Minibinder designs against a Campylobacter pirin family protein

The target is a pirin family protein from Campylobacter, possibly a single domain of it.

Target sequence: MRKIESVYAPHETHWVGNGFRVHNFIPSGFGLDMKRIDPFILLDYNAKMSVSPSDTARGVGAHPYRGFETVTIAYEGKVEHHDSFGGGGVIGTGDVQWMSAASGVLHKEFYESGFNKTGGDFCMVQLWVNLASEFKMSEPKYQAITNDKMGVYDLSDGGRIEVIAGEYKGVKGAARTYSPVHLMNAKLKSD

Starting binder: MEEELEELPMKGKKEIISVYKRGNLPVLVIAPLPDDDEDPEEFIRKVARKAKEVIEELEKKRKK

Predicted structure:
Amino acid sequence: MRKIESVYAPHETHWVGNGFRVHNFIPSGFGLDMKRIDPFILLDYNAKMSVSPSDTARGVGAHPYRGFETVTIAYEGKVEHHDSFGGGGVIGTGDVQWMSAASGVLHKEFYESGFNKTGGDFCMVQLWVNLASEFKMSEPKYQAITNDKMGVYDLSDGGRIEVIAGEYKGVKGAARTYSPVHLMNAKLKSD
Amino acid sequence: MEEELEELPMKGKKEIISVYKRGNLPVLVIAPLPDDDEDPEEFIRKVARKAKEVIEELEKKRKK
Repeated sequence: MRKIESVYAPHETHWVGNGFRVHNFIPSGFGLDMKRIDPFILLDYNAKMSVSPSDTARGVGAHPYRGFETVTIAYEGKVEHHDSFGGGGVIGTGDVQWMSAASGVLHKEFYESGFNKTGGDFCMVQLWVNLASEFKMSEPKYQAITNDKMGVYDLSDGGRIEVIAGEYKGVKGAARTYSPVHLMNAKLKSD
Repeated sequence: MEEELEELPMKGKKEIISVYKRGNLPVLVIAPLPDDDEDPEEFIRKVARKAKEVIEELEKKRKK
């Protein structure tokens, strides 16, 4: 078995817009070699936090993305996405949003209005996956991957692997990808 | 004590990238992909154990 190469502790959090508080692991990890982890260009982790009720929208207003894909994984709470290519929707606990910005989109992302008004726990990951030059001018695409569409591999300890993209022991993920990536949530039981 | 382990094993060219969380203190783990004859579940659990060690050390530093 090969050795673990590096482990990166989180930097202090920072705000993205008025709704998301994240640890940035990619590219801000101390000593991180971006060539080693190609095609991943950003990883933000919004650790579980308690969100107060509000009538004021919280999130990030319209902004342009081009040449990569964004993957948003909602572990807790609800977020709502709208883009300039007709894509949009709500993801909640266990759901994944996979958006190929490719040739370019404007998009905005906010707490879903019901969640915003009630408050509750929020936990989310956002990952940016670079596209090879041959795909950067592809047509934008949006994939809503609800938890019930994911491939699931049951583990012997009662835990499970939820496959979002790629494959784990013959179980295929629901996402269509341009880049050769595997993405999964491993939910391990522990004593 | 129940422990929630969330891991994002992501396959790039030659690496696994994982975020392990316990409570609100995550870590990023980078390791080479396991060989074809290695058990991927055992590798995932090795990553999780290492991440747990690091998180426990960080939690000690946060207490003052």

All structures and binding effects here come from prediction, and none is measured in a laboratory.

In the Leu5Tyr variant, the binder's predicted hold on the target is essentially unchanged. In the binder's first strand, Leu5 rests against the target's Leu188, whereas the tyrosine lies against Ala186. One nonpolar contact replaces another, and the starting binder remains the current lead.

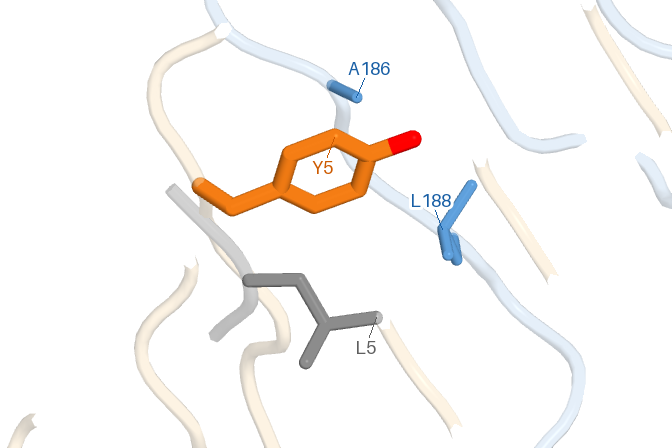
Leu5Tyr near target Ala186 and Leu188, with the old binder overlaid on the new pose, the old side chain gray, the new one orange and target residues blue. Each close-up shows one of several predicted models, with close polar atoms joined by dashes; the text follows the consensus of the predictions, so the two can differ.

Versus the current lead, the design with Leu5Tyr, Glu7Val and Pro26Ala is predicted to be a far stronger binder. Tyr5 and Val7 form backbone hydrogen bonds with the target's Leu188 and Ala186, where Leu5 only rested and Glu7 hardly reached. Valine favors strands, which may help this pairing. In the third strand, Ala26 keeps proline's contacts with target Phe25 and Tyr45 but loses Pro10. The binder's Lys13 and Lys14 also gain backbone bonds to target Asp38 and Arg36. Leu5Tyr was neutral alone, so the gain seems to need at least one of its companions. All three carry forward.

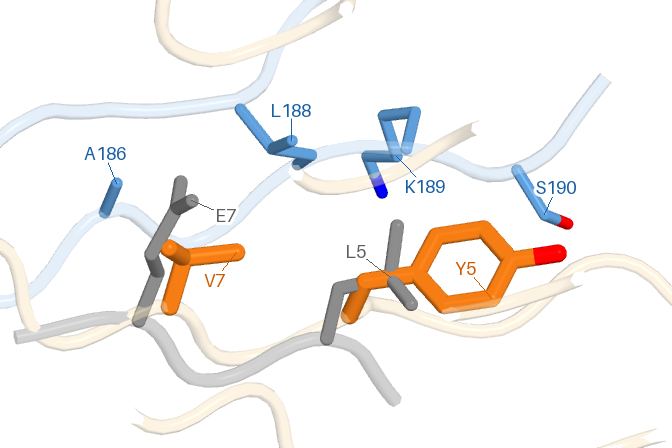
Leu5Tyr and Glu7Val with target Ala186, Leu188, Lys189 and Ser190.

Met1Asn, Gly12Val and Pro32Arg, applied together, yield a looser binder in the model. Position 1 remains peripheral. Val12 presses against the target's Pro39 and Phe40, which glycine only grazed, but the same loop loses its new backbone bonds. Arg32 trades proline's contacts with target Arg2 and Glu5 for a backbone bond to Lys3, and brings its positive charge near Arg36. Loop strain or repulsion could be responsible, and the lead stays.

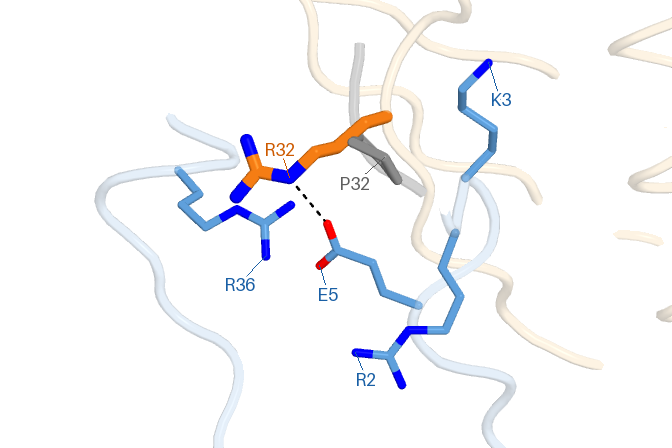
Pro32Arg with target Arg2, Lys3, Glu5 and Arg36.

With Ala26Glu and Phe43Leu, the binder's computed hold is much weaker. Glu26 keeps alanine's neighbors, target Phe25 and Tyr45, and adds a hydrogen bond to the tyrosine, but placing a charge against these rings may be costly. Helix position 43 has no lasting target contact with either side chain. The binder's Lys14 and Glu15 lose backbone bonds to target Arg36. Neither swap is kept.

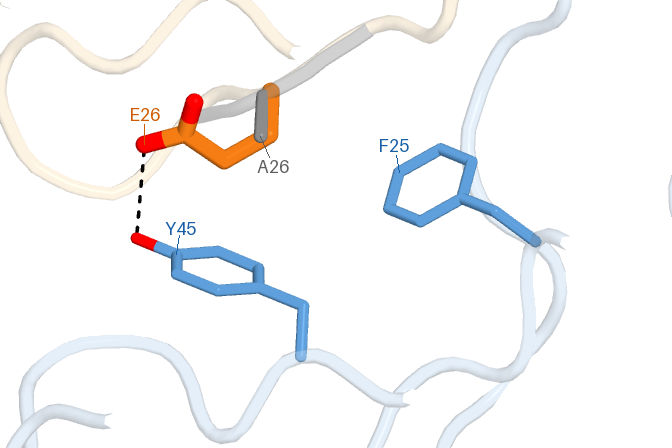
Ala26Glu with target Phe25 and Tyr45.

Against the lead, the Tyr5Met and Leu8Met design is probably the weaker binder. Met5 retains the backbone bond to target Leu188 but loses tyrosine's contact with Lys189. Met8 adds target Val125 to leucine's partners, Ile73 and Leu183, though two flexible methionines may support the first strand less well. The same bonds to target Arg36 disappear again, and the design is dropped.

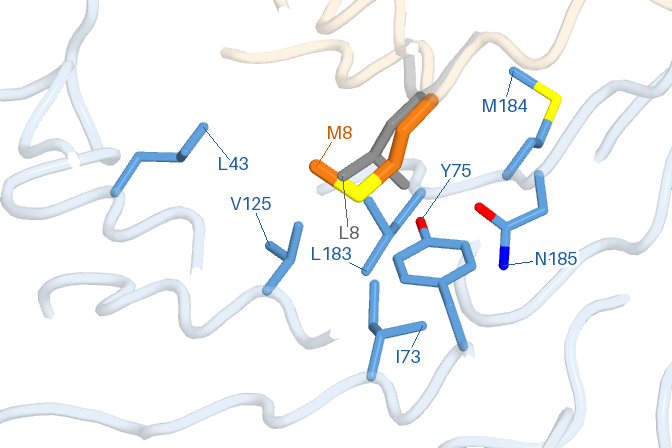
Leu8Met with target residues including Ile73, Val125 and Leu183.

Tyr5Phe, Val7Glu and Pro9Ala yield a binder predicted to be looser. All three first-strand positions keep their backbone bonds, so the bond to target Ala186 does not require valine. Phe5 shifts from target Leu188 and Lys189 toward Ser190, and Ala9 loses proline's nonpolar contact with Met184. The bonds to target Arg36 are lost here too. Strand pairing alone seems insufficient, and the lead is retained.

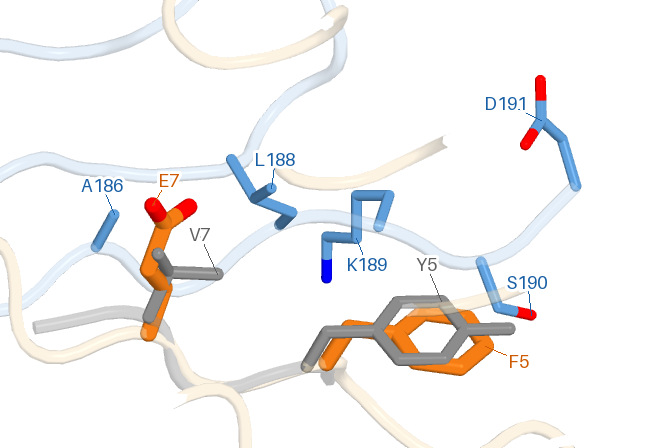
Tyr5Phe and Val7Glu with target Ala186, Leu188 and Ser190.

In the Met10Gln, Gly12Gln and Ala48Val variant, the modelled hold is far weaker, with no reliable placement on the target. In the lead, the binder's Met10 sits among target Phe40, Leu43, Leu127 and Leu183, while Gly12 and the helix's Ala48 make only glancing contacts. A polar amide in that hydrophobic cluster is a plausible cause, although it is not tested alone. The swaps are discarded.

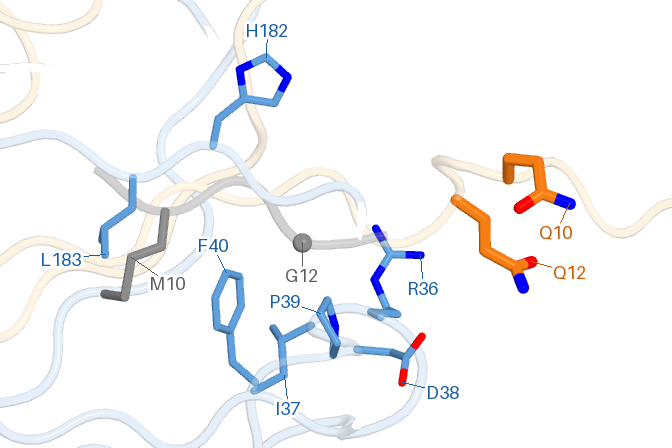
Met10Gln and Gly12Gln, overlaid on the earlier design's pose, with target Phe40, His182 and Leu183.

Compared with the current lead, the Glu15Leu and Ile30Asn design is likely the stronger binder. In the second strand, Leu15 still lies against target Arg36 and Ile37. It gives up a salt bridge to Arg36 but removes a negative charge near target Glu5. In the third strand, Asn30 keeps the backbone bonds to target Glu5 and Ser6, trading isoleucine's contact with Tyr8 for another hydrogen bond to Ser6. Either swap could account for the gain, and both carry forward.

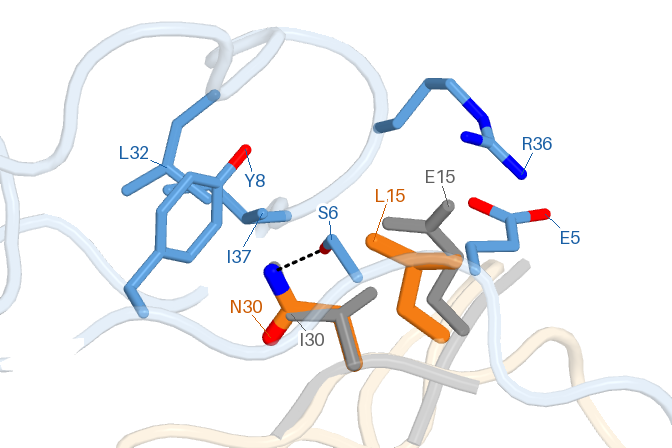
Ile30Asn and Glu15Leu with target Glu5, Ser6, Tyr8, Arg36 and Ile37.

Ile17Pro, applied to this binder, yields a tighter predicted binder. Like isoleucine, this second-strand proline touches the target's Ile26 and Ile37, so the local contacts do not explain the gain. Its ring may hold the backbone in a suitable shape. Farther away, the binder's Glu38 and Lys46 gain contact with target Met1, while Glu38 loses its salt bridge to Arg2. This design becomes the current lead.

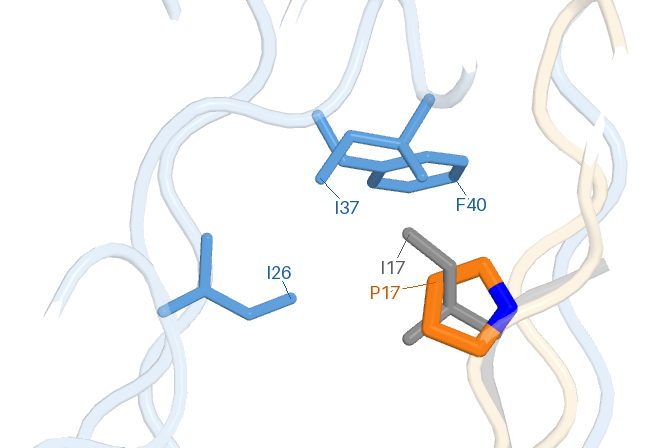
Ile17Pro with target Ile26, Ile37 and Phe40.

With Lys11Glu, Ala26Leu and Leu28Arg, the expected hold is about the same. Glu11 still touches target His182 but loses the backbone bond to it. Leu26 adds target Ala47 to its aromatic neighbors. Arg28 keeps leucine's backbone bond to target Tyr8 and also hydrogen bonds to the backbone of Phe25, Ser28 and Phe30. Gains and losses may cancel, and the lead is unchanged.

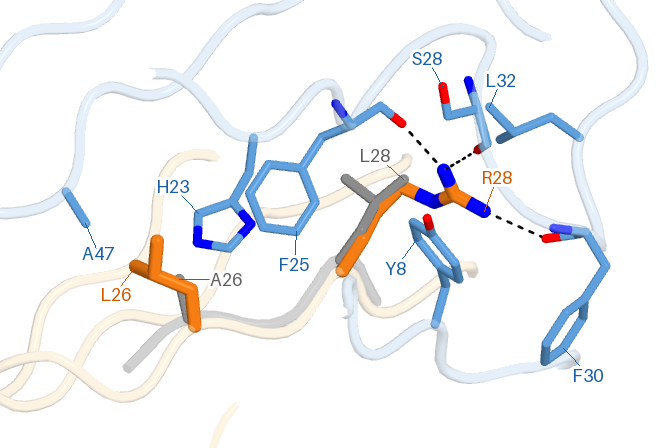
Leu28Arg and Ala26Leu with target Tyr8, Phe25, Ser28, Phe30 and Ala47.

Versus the lead, the Glu41Asn, Phe43Met and Leu58Phe design is predicted to be much the weaker binder, and its position on the target is uncertain. All three swaps are in the helix. In the lead, Glu41 meets target Leu155 and Tyr168, Phe43 touches Met1, and Leu58 only brushes Ala9. The swaps may disturb the binder's own fold, but the contacts cannot settle this. None is kept.

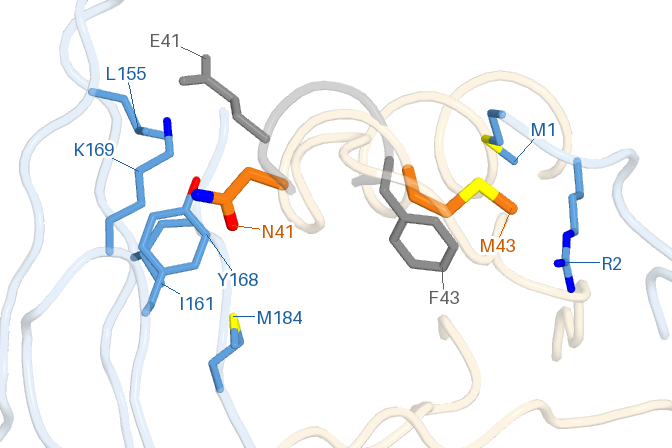
Glu41Asn and Phe43Met, overlaid on the earlier design's pose, with target Met1, Leu155 and Tyr168.

Lys11Val yields a binder computed to be equivalent to the lead. In this loop, valine preserves both the backbone bond and the contact that lysine makes with target His182. The positive charge therefore appears dispensable, though the lead keeps Lys11.

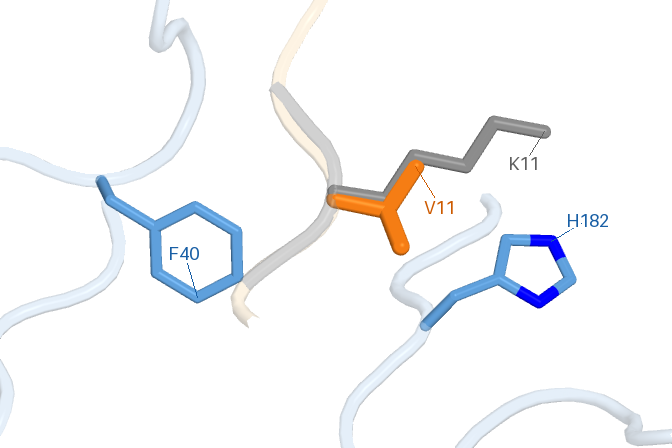
Lys11Val with target Phe40 and His182.

In the Lys21Arg and Asn24Asp variant, the predicted hold is about level with the lead's. Second-strand Arg21 lies against target Tyr45 and Tyr75 as lysine does, and both long, positive side chains suit aromatic rings. Loop residue 24 goes from marginal contact to none that persists. The swaps are not adopted.

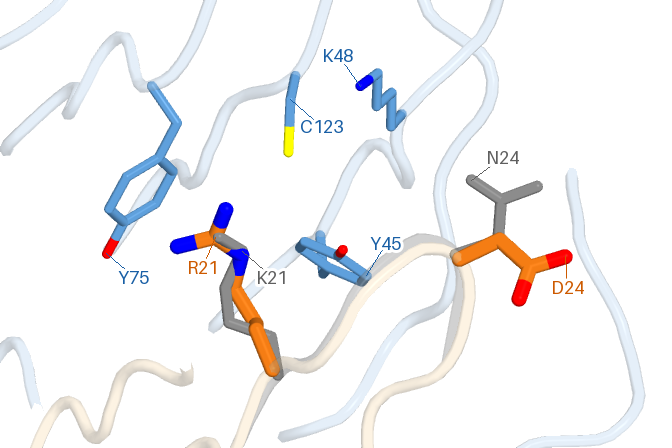
Lys21Arg and Asn24Asp with target Tyr45, Lys48 and Tyr75.

Next to the lead, the Met10Phe, Leu28Thr and Glu38Arg design is expected to bind far more weakly, and no dependable complex emerges. A rigid ring may not fit the hydrophobic cluster that holds the binder's Met10. Threonine offers less nonpolar surface than Leu28 to target Phe25. Arg38 reverses the charge of a loop residue that touches target Met1, next to the positive Arg2. Any of these could matter, and the lead stays.

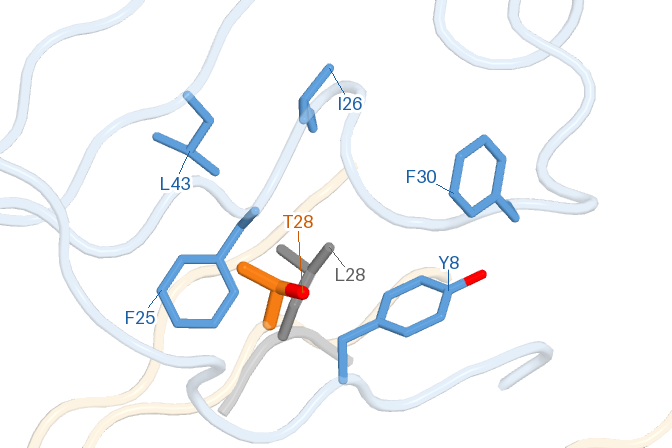
Leu28Thr with target Tyr8, Phe25, Ile26, Phe30 and Leu43.

Lys46Arg yields a binder that matches the lead in the model. The helix lysine touches target Met1, whereas arginine lies against Arg2 and hydrogen bonds to the Lys3 backbone. The binder's Asp35 loses its salt bridge to target Arg2, possibly offsetting the new bond. Lys46 is retained.

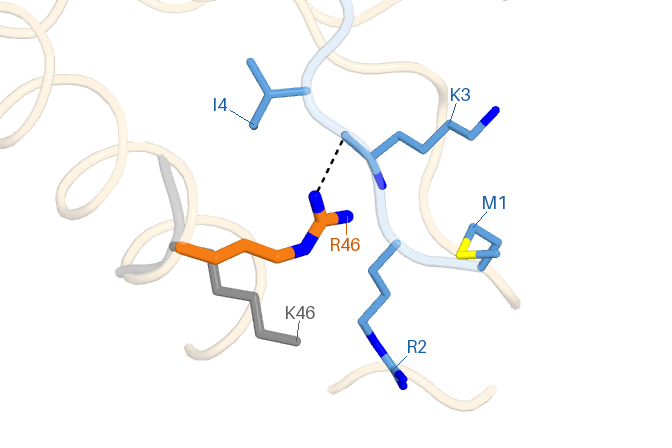
Lys46Arg with target Met1, Arg2, Lys3 and Ile4.

With Lys21Arg and Lys46Arg together, the predicted hold is again unchanged. Arg21 keeps lysine's contacts with target Tyr45 and Tyr75, and Arg46 repeats its move from Met1 to Arg2 and Lys3. Both positions seem to accept either basic residue, and the lead stands.

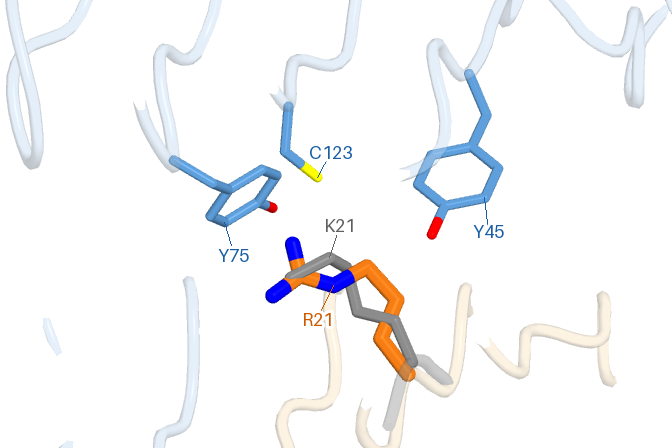
Lys21Arg with target Tyr45, Tyr75 and Cys123.

Versus the current lead, the Glu2Gln, Lys11Asp and Gly12Ala design is probably a far weaker binder. Gln2 makes fuller contact with target Lys189, and Asp11 keeps lysine's interactions with His182. Ala12 presses into target Ile37 and Phe40, which glycine only skims, while the binder's Lys13 loses a backbone bond to Arg36. Since position 11 accepts valine and glutamate in other designs, crowding at 12 is a reasonable but unproven suspect. The design is dropped.

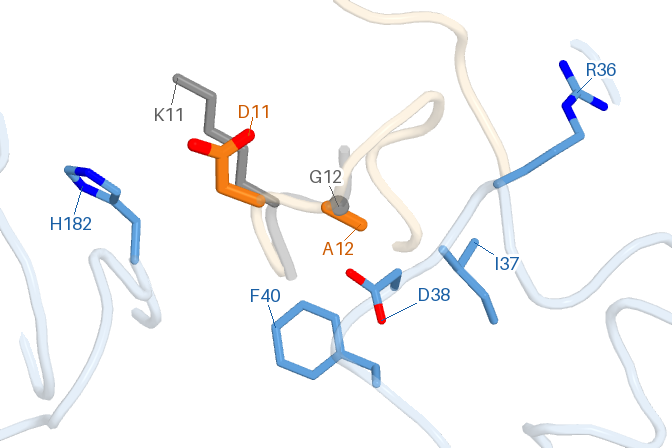
Lys11Asp and Gly12Ala with target Arg36, Ile37, Phe40 and His182.

The best design overall combines Leu5Tyr, Glu7Val, Glu15Leu, Ile17Pro, Pro26Ala and Ile30Asn. It has a confidently modelled interface and is predicted to bind far better than the starting binder.

Final binder: MEEEYEVLPMKGKKLIPSVYKRGNLAVLVNAPLPDDDEDPEEFIRKVARKAKEVIEELEKKRKK

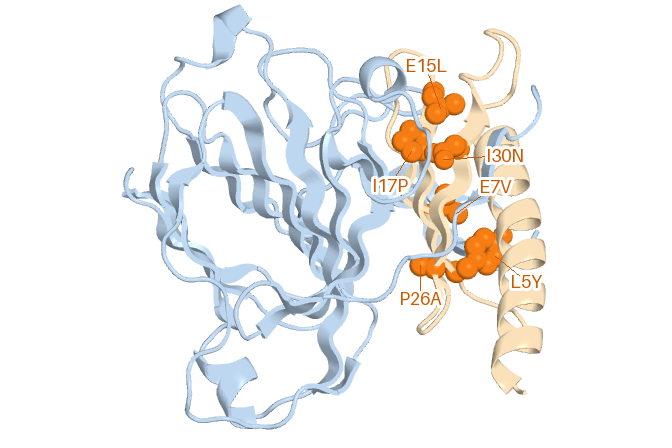
The final complex, with the target pale blue, the binder pale orange and side chains that differ from the start as orange spheres.

The predictions favor a binder that pairs its backbone with the target in three places: binder positions 5, 7 and 11 with Leu188, Ala186 and His182, positions 13 to 15 around Arg36, and positions 28 and 30 with Tyr8, Ser6 and Glu5. Among binder side chains, they favor nonpolar Leu8 and Met10 against the hydrophobic surface around target Leu183, and Leu15 and Pro17 beside target Ile37. Pro17 is the only gain shown by a lone swap, while Tyr5, Val7, Ala26, Leu15 and Asn30 are supported in combination. Binder position 26 suits a nonpolar residue against target Phe25 and Tyr45, positions 21 and 46 take lysine or arginine, and position 11 is fairly permissive.

The predictions argue against replacing the binder's Met10, Gly12 or Phe43, and against glutamate at 26 or arginine at 32, although each warning comes from designs with several swaps. Weaker designs repeatedly lose backbone bonds to target Arg36, so an extra side-chain contact seems a poor trade if it unsettles that pairing.